The target is an IstB-like ATP-binding protein domain-containing protein from Lachnospiraceae.

Target sequence: MKNDTLKKLRAMKLPAFAQVYQQQIDNEPDYQSLPFHERLMLMVDAESDSRHNNNIKRLVKNAGFSDSSAFLGNID

Starting minibinder sequence: SVKEETISKLESLLEKEDIDPATLKKDIISVMEKAVKDYKKLPPSETTNNDIMFLQFMIDILKNHPDLSSKKDLHYIISFVILVMLDN

The predicted pose of the binder on its target:
Amino acid sequence: MKNDTLKKLRAMKLPAFAQVYQQQIDNEPDYQSLPFHERLMLMVDAESDSRHNNNIKRLVKNAGFSDSSAFLGNID
Amino acid sequence: SVKEETISKLESLLEKEDIDPATLKKDIISVMEKAVKDYKKLPPSETTNNDIMFLQFMIDILKNHPDLSSKKDLHYIISFVILVMLDN
Repeated sequence: MKNDTLKKLRAMKLPAFAQVYQQQIDNEPDYQSLPFHERLMLMVDAESDSRHNNNIKRLVKNAGFSDSSAFLGNID
Repeated sequence: SVKEETISKLESLLEKEDIDPATLKKDIISVMEKAVKDYKKLPPSETTNNDIMFLQFMIDILKNHPDLSSKKDLHYIISFVILVMLDN
């Protein structure tokens, strides 16, 4: 049942959400005092941060790809 | 498109200043349920299927968790749904 939820989250392309869900299940005593809305927001935060970080990495890679190509081919 | 219309409707809900949270939650669910219905009328695709699965997941969360009831929390959920739909 818990593994079913993780499979669904990953199929929905929510891997960081799934990772935090897994951490909350594995460490249930640490999270028992948090209401659901707070536990959900930890998962939402992780997925949102992951997507923003991936966008930053992609923009840096694309800029670096252009600069690296010019750097490798044309740098004095 | 179903995606663009859905995002526009969700953005409009963010702009409502005088809406009570219970009505806001109901309206968020209604927008997402309509989107799922509209997506199911389209030919299947990876993008359409991903949006259906994700929207149904968020609908179930909103319906099954009455503690998701503050305007602040509902706005954060709307923003998250928009983010995921834009990335798909």

All structures and binding outcomes here are computational estimates, and none has been measured.

## Position 76

Does changing the binder's tyrosine 76 to arginine enhance predicted affinity over the starting design? Yes, it does. Tyr76, in helix 4, rests against the target's Met41 and Val44 and hydrogen-bonds to its Asp45. Arginine keeps the Met41 contact and forms a salt bridge with Asp45, and this pairing of opposite charges probably explains the gain. The mutant becomes the template, the best design so far, on which the next substitutions are made.

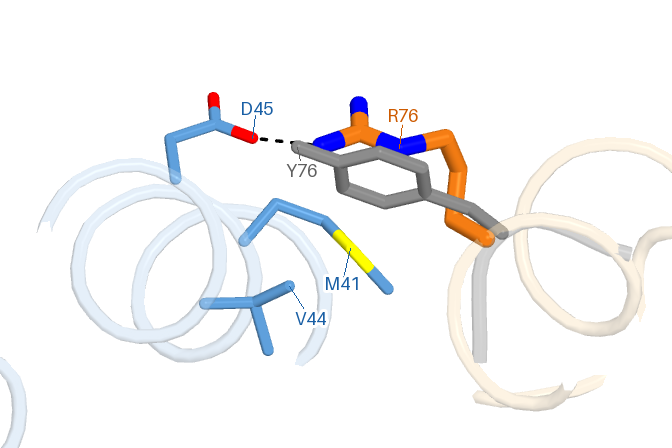
Tyrosine 76 to arginine beside the target's Met41, Val44 and Asp45, with the old side chain gray, the new one orange and target residues blue. Only one of the repeated predictions is pictured each time, with dashes for its possible hydrogen bonds; only those that persist from model to model count as bonds in the text.

## Positions 77 and 80

Do isoleucine 77 to valine and phenylalanine 80 to threonine make a stronger or a weaker candidate? Far weaker, the prediction suggests. In the template's helix 4, Ile77 touches the target's Met41, while Phe80 lies against its Phe17, Val44 and Glu47. The mutant cannot be placed reliably on the target. Both substitutions shrink a side chain and may leave hydrophobic surface uncovered, but their effects cannot be separated.

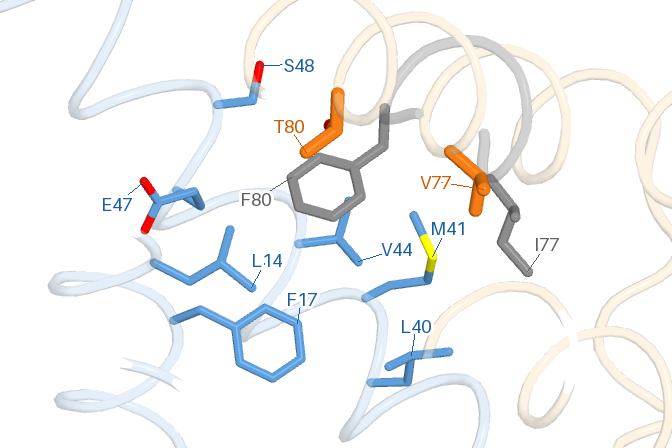
Phenylalanine 80 to threonine and isoleucine 77 to valine, with target residues including Phe17, Met41, Val44 and Glu47.

## Positions 67 and 80

How do aspartate 67 to glutamine and phenylalanine 80 to asparagine alter recognition of the target? Predicted recognition worsens sharply. Asp67, in the loop before helix 4, hydrogen-bonds to the backbone of the target's Phe36 and His37. Glutamine lacks its charge, and asparagine is a small, polar replacement for the ring at 80. No dependable binding arrangement emerges, and either substitution could be responsible.

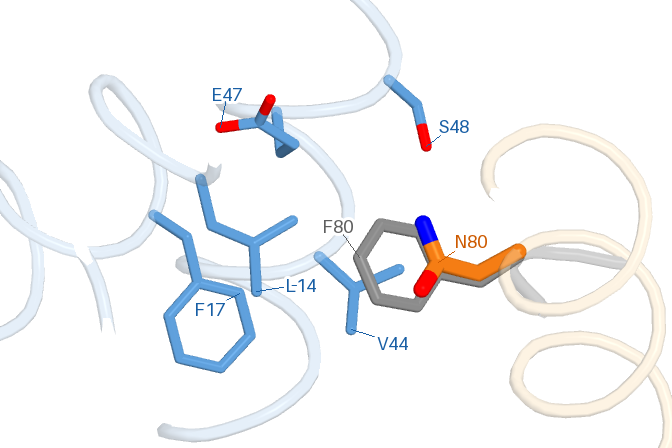
Phenylalanine 80 to asparagine, laid onto the template's pose, near the target's Phe17, Val44 and Glu47.

## Positions 68 and 87

What is the verdict on leucine 68 to phenylalanine with aspartate 87 to leucine? Unfavourable, with much weaker predicted binding. The loop residue Leu68 nestles against the target's Phe36, His37 and Leu40, and Asp87, at the end of helix 4, forms a salt bridge with its Arg51. The mutant's position on the target is uncertain. Leucine cannot make that bridge, and phenylalanine may crowd the loop.

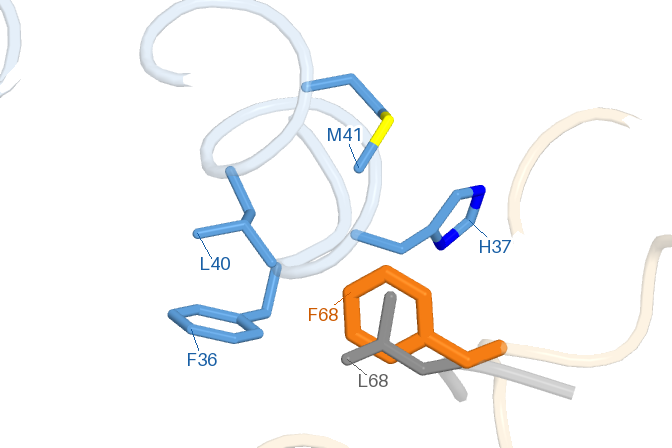
Leucine 68 to phenylalanine among the target's Phe36, His37, Leu40 and Met41.

## Positions 53 and 80

Is the mutant with methionine 53 to phenylalanine and phenylalanine 80 to tyrosine a poorer binder than the template? Yes, it is predicted to be far poorer. Met53, in helix 3, leans on the target's Met12. One substitution replaces this flexible chain with a rigid ring, and the other adds a hydroxyl to the ring beside the target's Phe17 and Val44. Without a trustworthy model of the complex, the contacts cannot tell which matters.

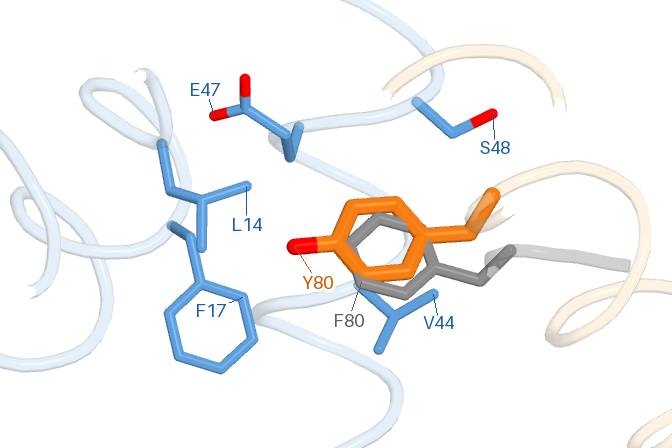
Phenylalanine 80 to tyrosine near the target's Leu14, Phe17, Val44 and Glu47.

## Positions 68 and 87 again

Is leucine 68 to phenylalanine with aspartate 87 to serine an improvement or a regression? A regression in predicted binding. Phe68 keeps leucine's partners and also reaches the target's Met41, but the binder's Asp67 loses its backbone hydrogen bonds and its Asp73 leaves Met41. Ser87 offers the target's Arg51 a hydrogen bond in place of the salt bridge. This mutant suffers less than the one pairing Phe68 with Leu87, which suggests that Arg51 prefers a polar partner.

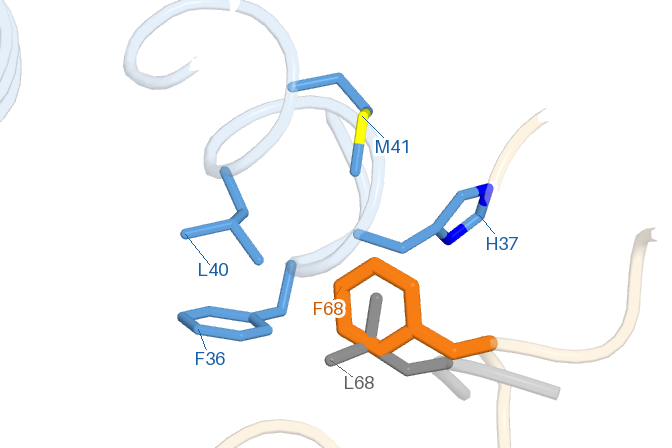
Leucine 68 to phenylalanine, with the target's Phe36, His37, Leu40 and Met41.

## Position 87

Does aspartate 87 to glutamate enhance affinity over the template? No, predicted affinity is comparable. Glutamate preserves the salt bridge and lays its longer chain against the target's Arg51, while the binder's Val84 loses touch with that residue. Either acid seems to serve, and the template keeps aspartate.

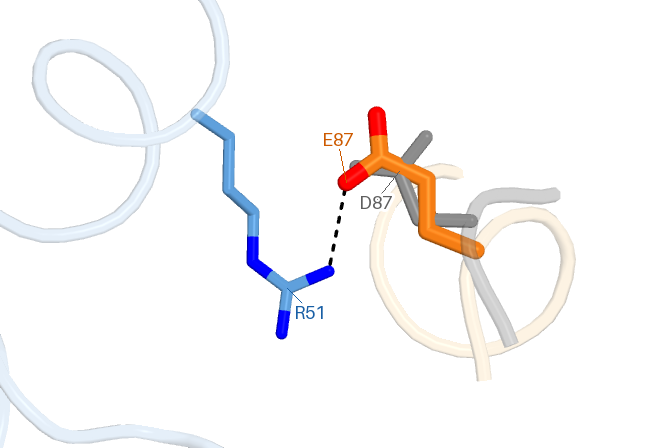
Aspartate 87 to glutamate beside the target's Arg51.

## Positions 76 and 87

Would arginine 76 to tyrosine with aspartate 87 to tryptophan make a stronger or a weaker candidate? Much weaker, by the prediction. Neither new residue can form a salt bridge, so those to the target's Asp45 and Arg51 are forfeited, and the mutant finds no convincing placement. The starting design forms a defined interface with Tyr76, so the bulky, uncharged Trp87 probably adds harm of its own.

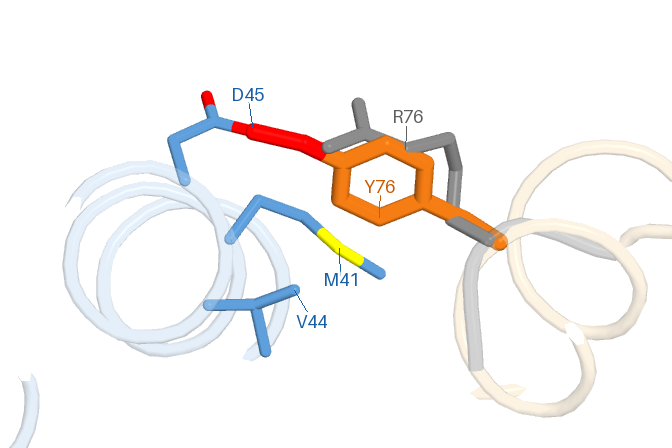
Arginine 76 to tyrosine near the target's Met41, Val44 and Asp45.

## Position 80

How does phenylalanine 80 to tyrosine, on its own, alter recognition? Predicted recognition is far worse. Where Phe80 fits against the target's Phe17, Val44 and Glu47, the mutant yields no reliable complex. An added hydroxyl is enough, perhaps because this largely hydrophobic site has no room or partner for it. This substitution could by itself account for the earlier result with Phe53.

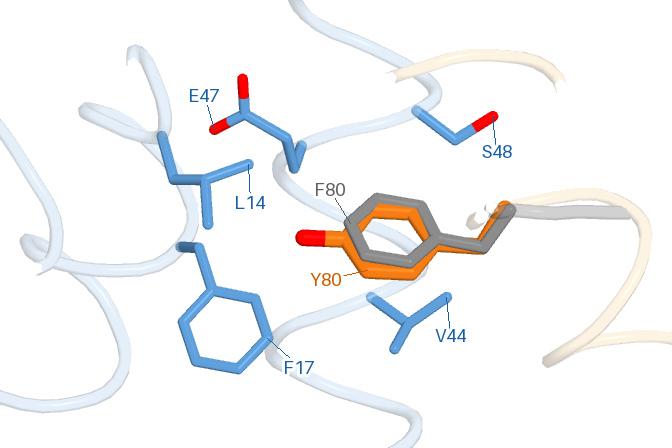
Phenylalanine 80 to tyrosine, with the target's Leu14, Phe17, Val44, Glu47 and Ser48.

## Position 76 again

What is the verdict on arginine 76 to leucine? Unfavourable, as binding is predicted to weaken. Leucine still touches the target's Met41 but has no charge to offer its Asp45. Arginine now outperforms both tyrosine and leucine, which points to the salt bridge as its advantage.

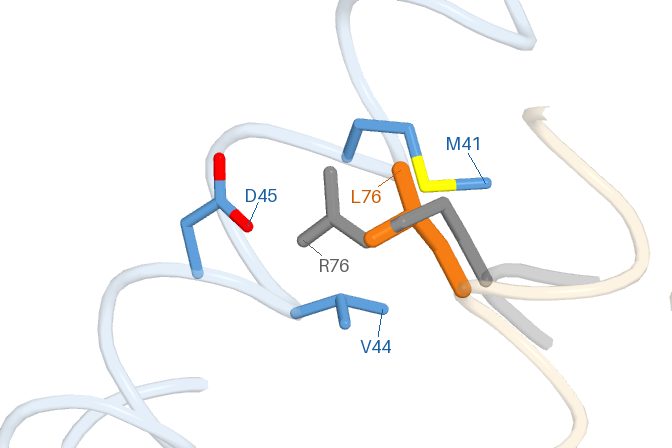
Arginine 76 to leucine beside the target's Met41, Val44 and Asp45.

## Positions 73 and 83

Is the mutant with aspartate 73 to valine and leucine 83 to glutamine a poorer binder? No, it is predicted to be a better one. Both positions lie in helix 4. Asp73 hydrogen-bonds to the target's His37 and touches its Met41, whereas valine simply rests against His37. Gln83 keeps leucine's contacts with the target's Ser48 and Arg51 and adds hydrogen bonds to the side chain and backbone of Ser48. An amide plausibly suits this polar patch, though neither substitution is tested alone. Both enter the template.

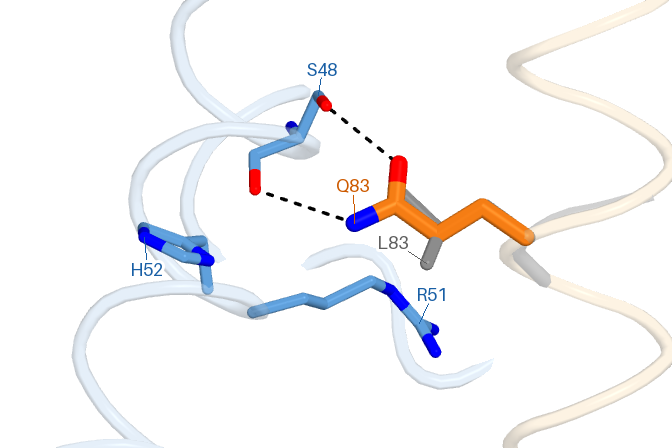
Leucine 83 to glutamine near the target's Ser48, Arg51 and His52.

## Position 37

Is changing the binder's lysine 37 to serine an improvement or a regression? Neither, since predicted binding is on par. Neither side chain makes a lasting contact with the target from this spot in helix 2, which probably explains the indifference. The template keeps lysine.

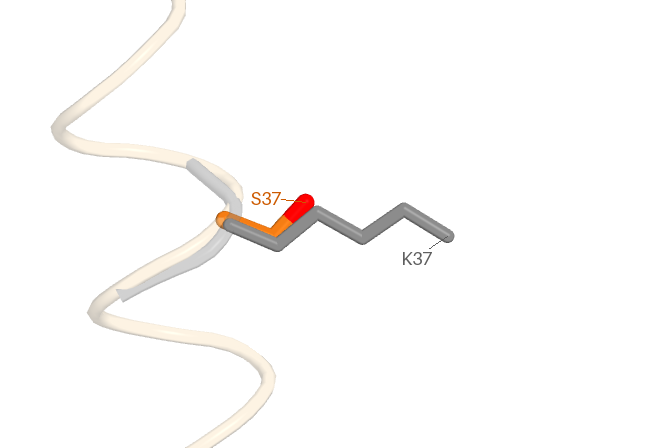
Lysine 37 to serine, with no target residue close enough to be drawn.

## Position 65

Does histidine 65 to valine enhance affinity? No, predicted affinity is greatly diminished. Valine, like histidine, touches the target's Phe36 from the loop, and the binder's Val73 gains a contact with Met41. However, the binder's Ile61 loses Phe36, and its Asp67 loses the hydrogen bonds to the target's backbone. His65 may hold the loop in a shape that lets these neighbours engage.

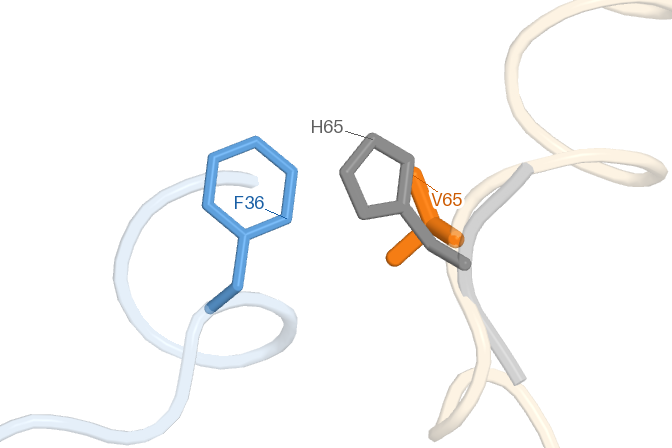
Histidine 65 to valine beside the target's Phe36.

## Position 50

Would asparagine 50 to serine make a stronger or a weaker candidate? Neither, as the two are predicted to be about equivalent. Asn50, in helix 3, only grazes the target's Ala11 and Lys13, while serine settles against its Met12. Elsewhere, the binder's Met53, Phe57 and Asp87 gain contacts, and its Phe80 loses the target's Phe17. These shifts bring no clear benefit, so asparagine stays in the template.

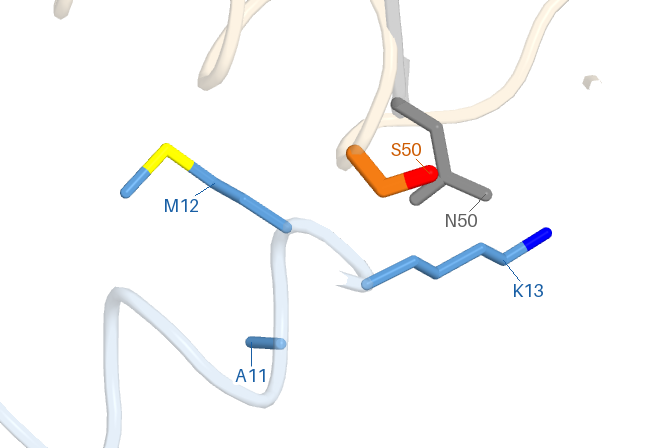
Asparagine 50 to serine near the target's Ala11, Met12 and Lys13.

## Positions 54 and 67

How do phenylalanine 54 to histidine and aspartate 67 to arginine alter recognition? Predicted recognition worsens. His54, in helix 3, keeps phenylalanine's contact with the target's Leu14 and hydrogen-bonds to the backbone of its Met12. The binder's Glu46 also gains a salt bridge with the target's Lys13. Arg67, however, abandons aspartate's hold on the target's Phe36 and His37, while the binder's Ile61 and Phe80 lose Phe36 and Phe17, respectively. The losses may outweigh the gains, but neither substitution is isolated.

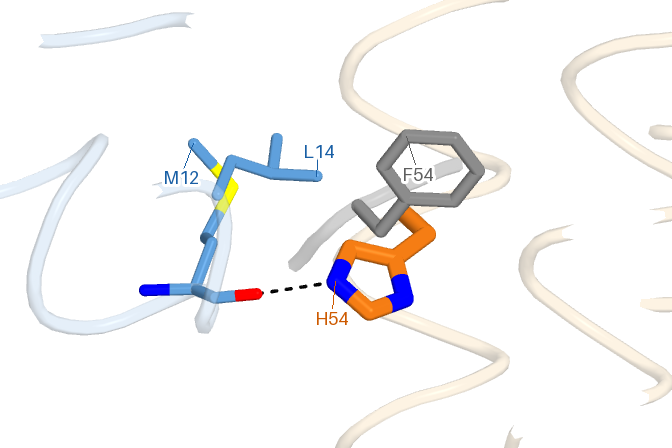
Phenylalanine 54 to histidine beside the target's Met12 and Leu14.

## Position 80 again

What is the verdict on phenylalanine 80 to tyrosine now that the template carries Val73 and Gln83? Strongly unfavourable, with far weaker predicted binding. Tyr80 keeps the target's Val44 and Glu47 but loses its Phe17, and new contacts from the binder's Phe57 and Asp87 do not compensate. The serine 50 mutant loses Phe17 without penalty, so accommodating the hydroxyl may be the real cost.

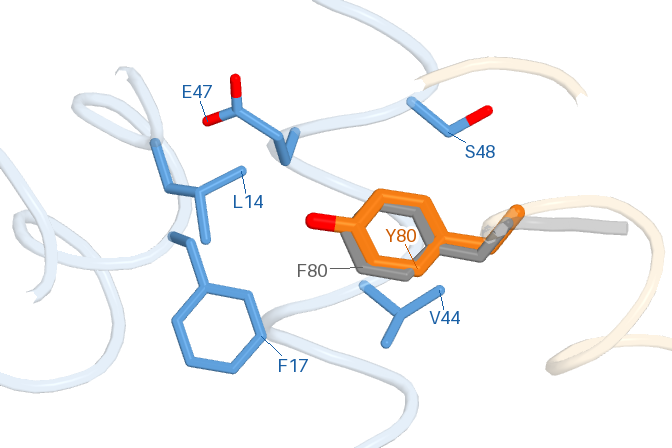
Phenylalanine 80 to tyrosine among target residues including Phe17, Val44 and Glu47.

## Positions 65 and 73

Is the mutant with histidine 65 to valine and valine 73 to proline a poorer binder? Yes, it is predicted to be poorer. Val65 touches the target's Phe36 and His37, while Pro73 gives up His37 and only brushes Met41. Once more, the binder's Ile61 loses Phe36 and its Asp67 loses the backbone hydrogen bonds, supporting a structural role for His65. The contacts do not explain why the drop is smaller than with Val65 alone.

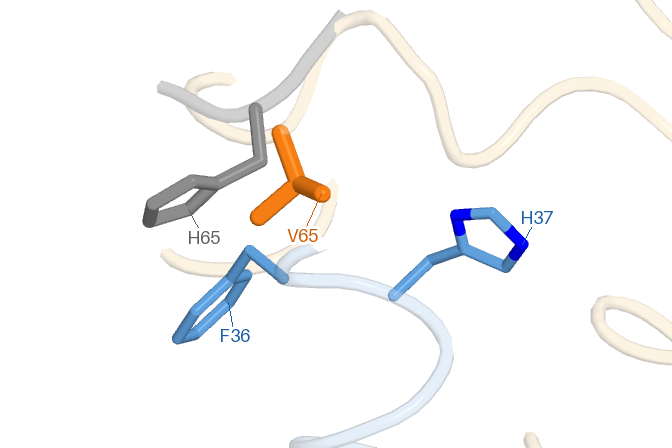
Histidine 65 to valine near the target's Phe36 and His37.

## Positions 12 and 50

Is serine 12 to alanine with asparagine 50 to arginine an improvement or a regression? A large improvement in predicted binding. The binder's position 12, in helix 1, has no lasting target contact before or after, though alanine generally stabilises helices. Arg50 stretches along the target's Met12 and Lys13, and the binder's Val84 gains a contact with Leu14. The long chain may cover more surface than asparagine or serine, but its positive charge sits close to that of Lys13, so the contacts explain the gain only partly. Neither substitution can take sole credit, and both join the template.

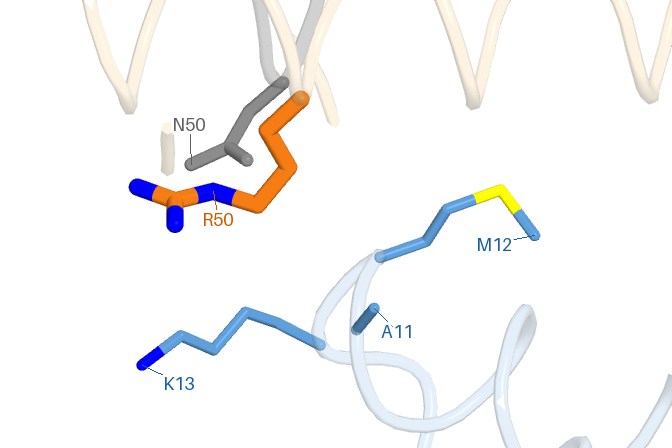
Asparagine 50 to arginine beside the target's Ala11, Met12 and Lys13.

## Positions 54 and 87

Do phenylalanine 54 to leucine and aspartate 87 to glutamate enhance affinity? No, predicted affinity is comparable. Phe54 lies against the target's Met12 and Leu14, which leucine scarcely reaches, while Glu87 maintains the salt bridge with its Arg51. The binder's Met53 gains a contact, and its Ile77 and Gln83 lose some. These rearrangements appear to be tolerated, and the template is unchanged.

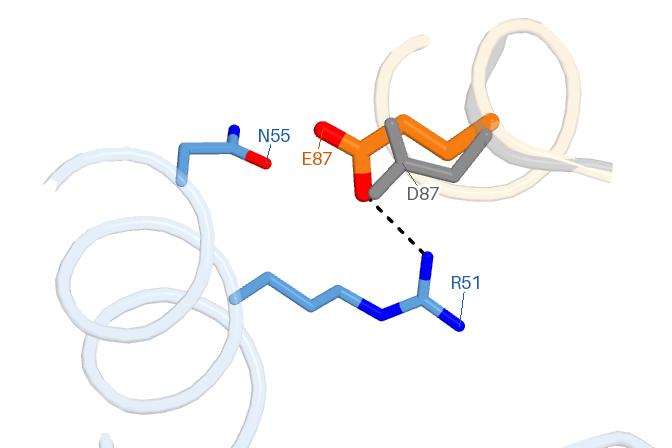
Aspartate 87 to glutamate near the target's Arg51 and Asn55.

## What this target wants

The best design carries Ala12, Arg50, Val73, Arg76 and Gln83. Its interface is modelled with confidence, and it is predicted to bind far better than the starting design.

Final sequence: SVKEETISKLEALLEKEDIDPATLKKDIISVMEKAVKDYKKLPPSETTNRDIMFLQFMIDILKNHPDLSSKKVLHRIISFVIQVMLDN

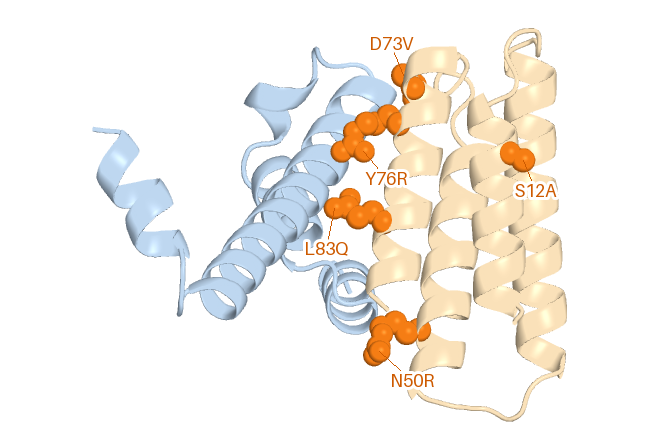
The final complex, with the target pale blue, the binder pale orange and the side chains that differ from the start as orange spheres.

The predictions favour a hydrophobic centre with well-matched polar edges. The binder's Met53, Phe54, Phe57, Ile61, Leu68, Ile77, Phe80 and Val84 cover a target surface that includes Met12, Leu14, Phe17, Phe36, Leu40, Met41 and Val44. Position 80 appears especially demanding, since every mutant that replaces its phenylalanine fares far worse. Position 54 seems more forgiving.

Along helix 4, the models favour arginine at 76 for the target's Asp45 and either acid at 87 for its Arg51. Glutamine at 83, which hydrogen-bonds to the target's Ser48, helps in company with Val73, as the long Arg50 in helix 3 does with Ala12. In the loop, the preference is for His65, Asp67 and Leu68 around the target's Phe36 and His37.

The predictions argue against a hydroxyl or a small polar side chain at 80, an uncharged residue at 76, a large hydrophobic one at 87, and substitutions that pull Asp67 away from the target's backbone.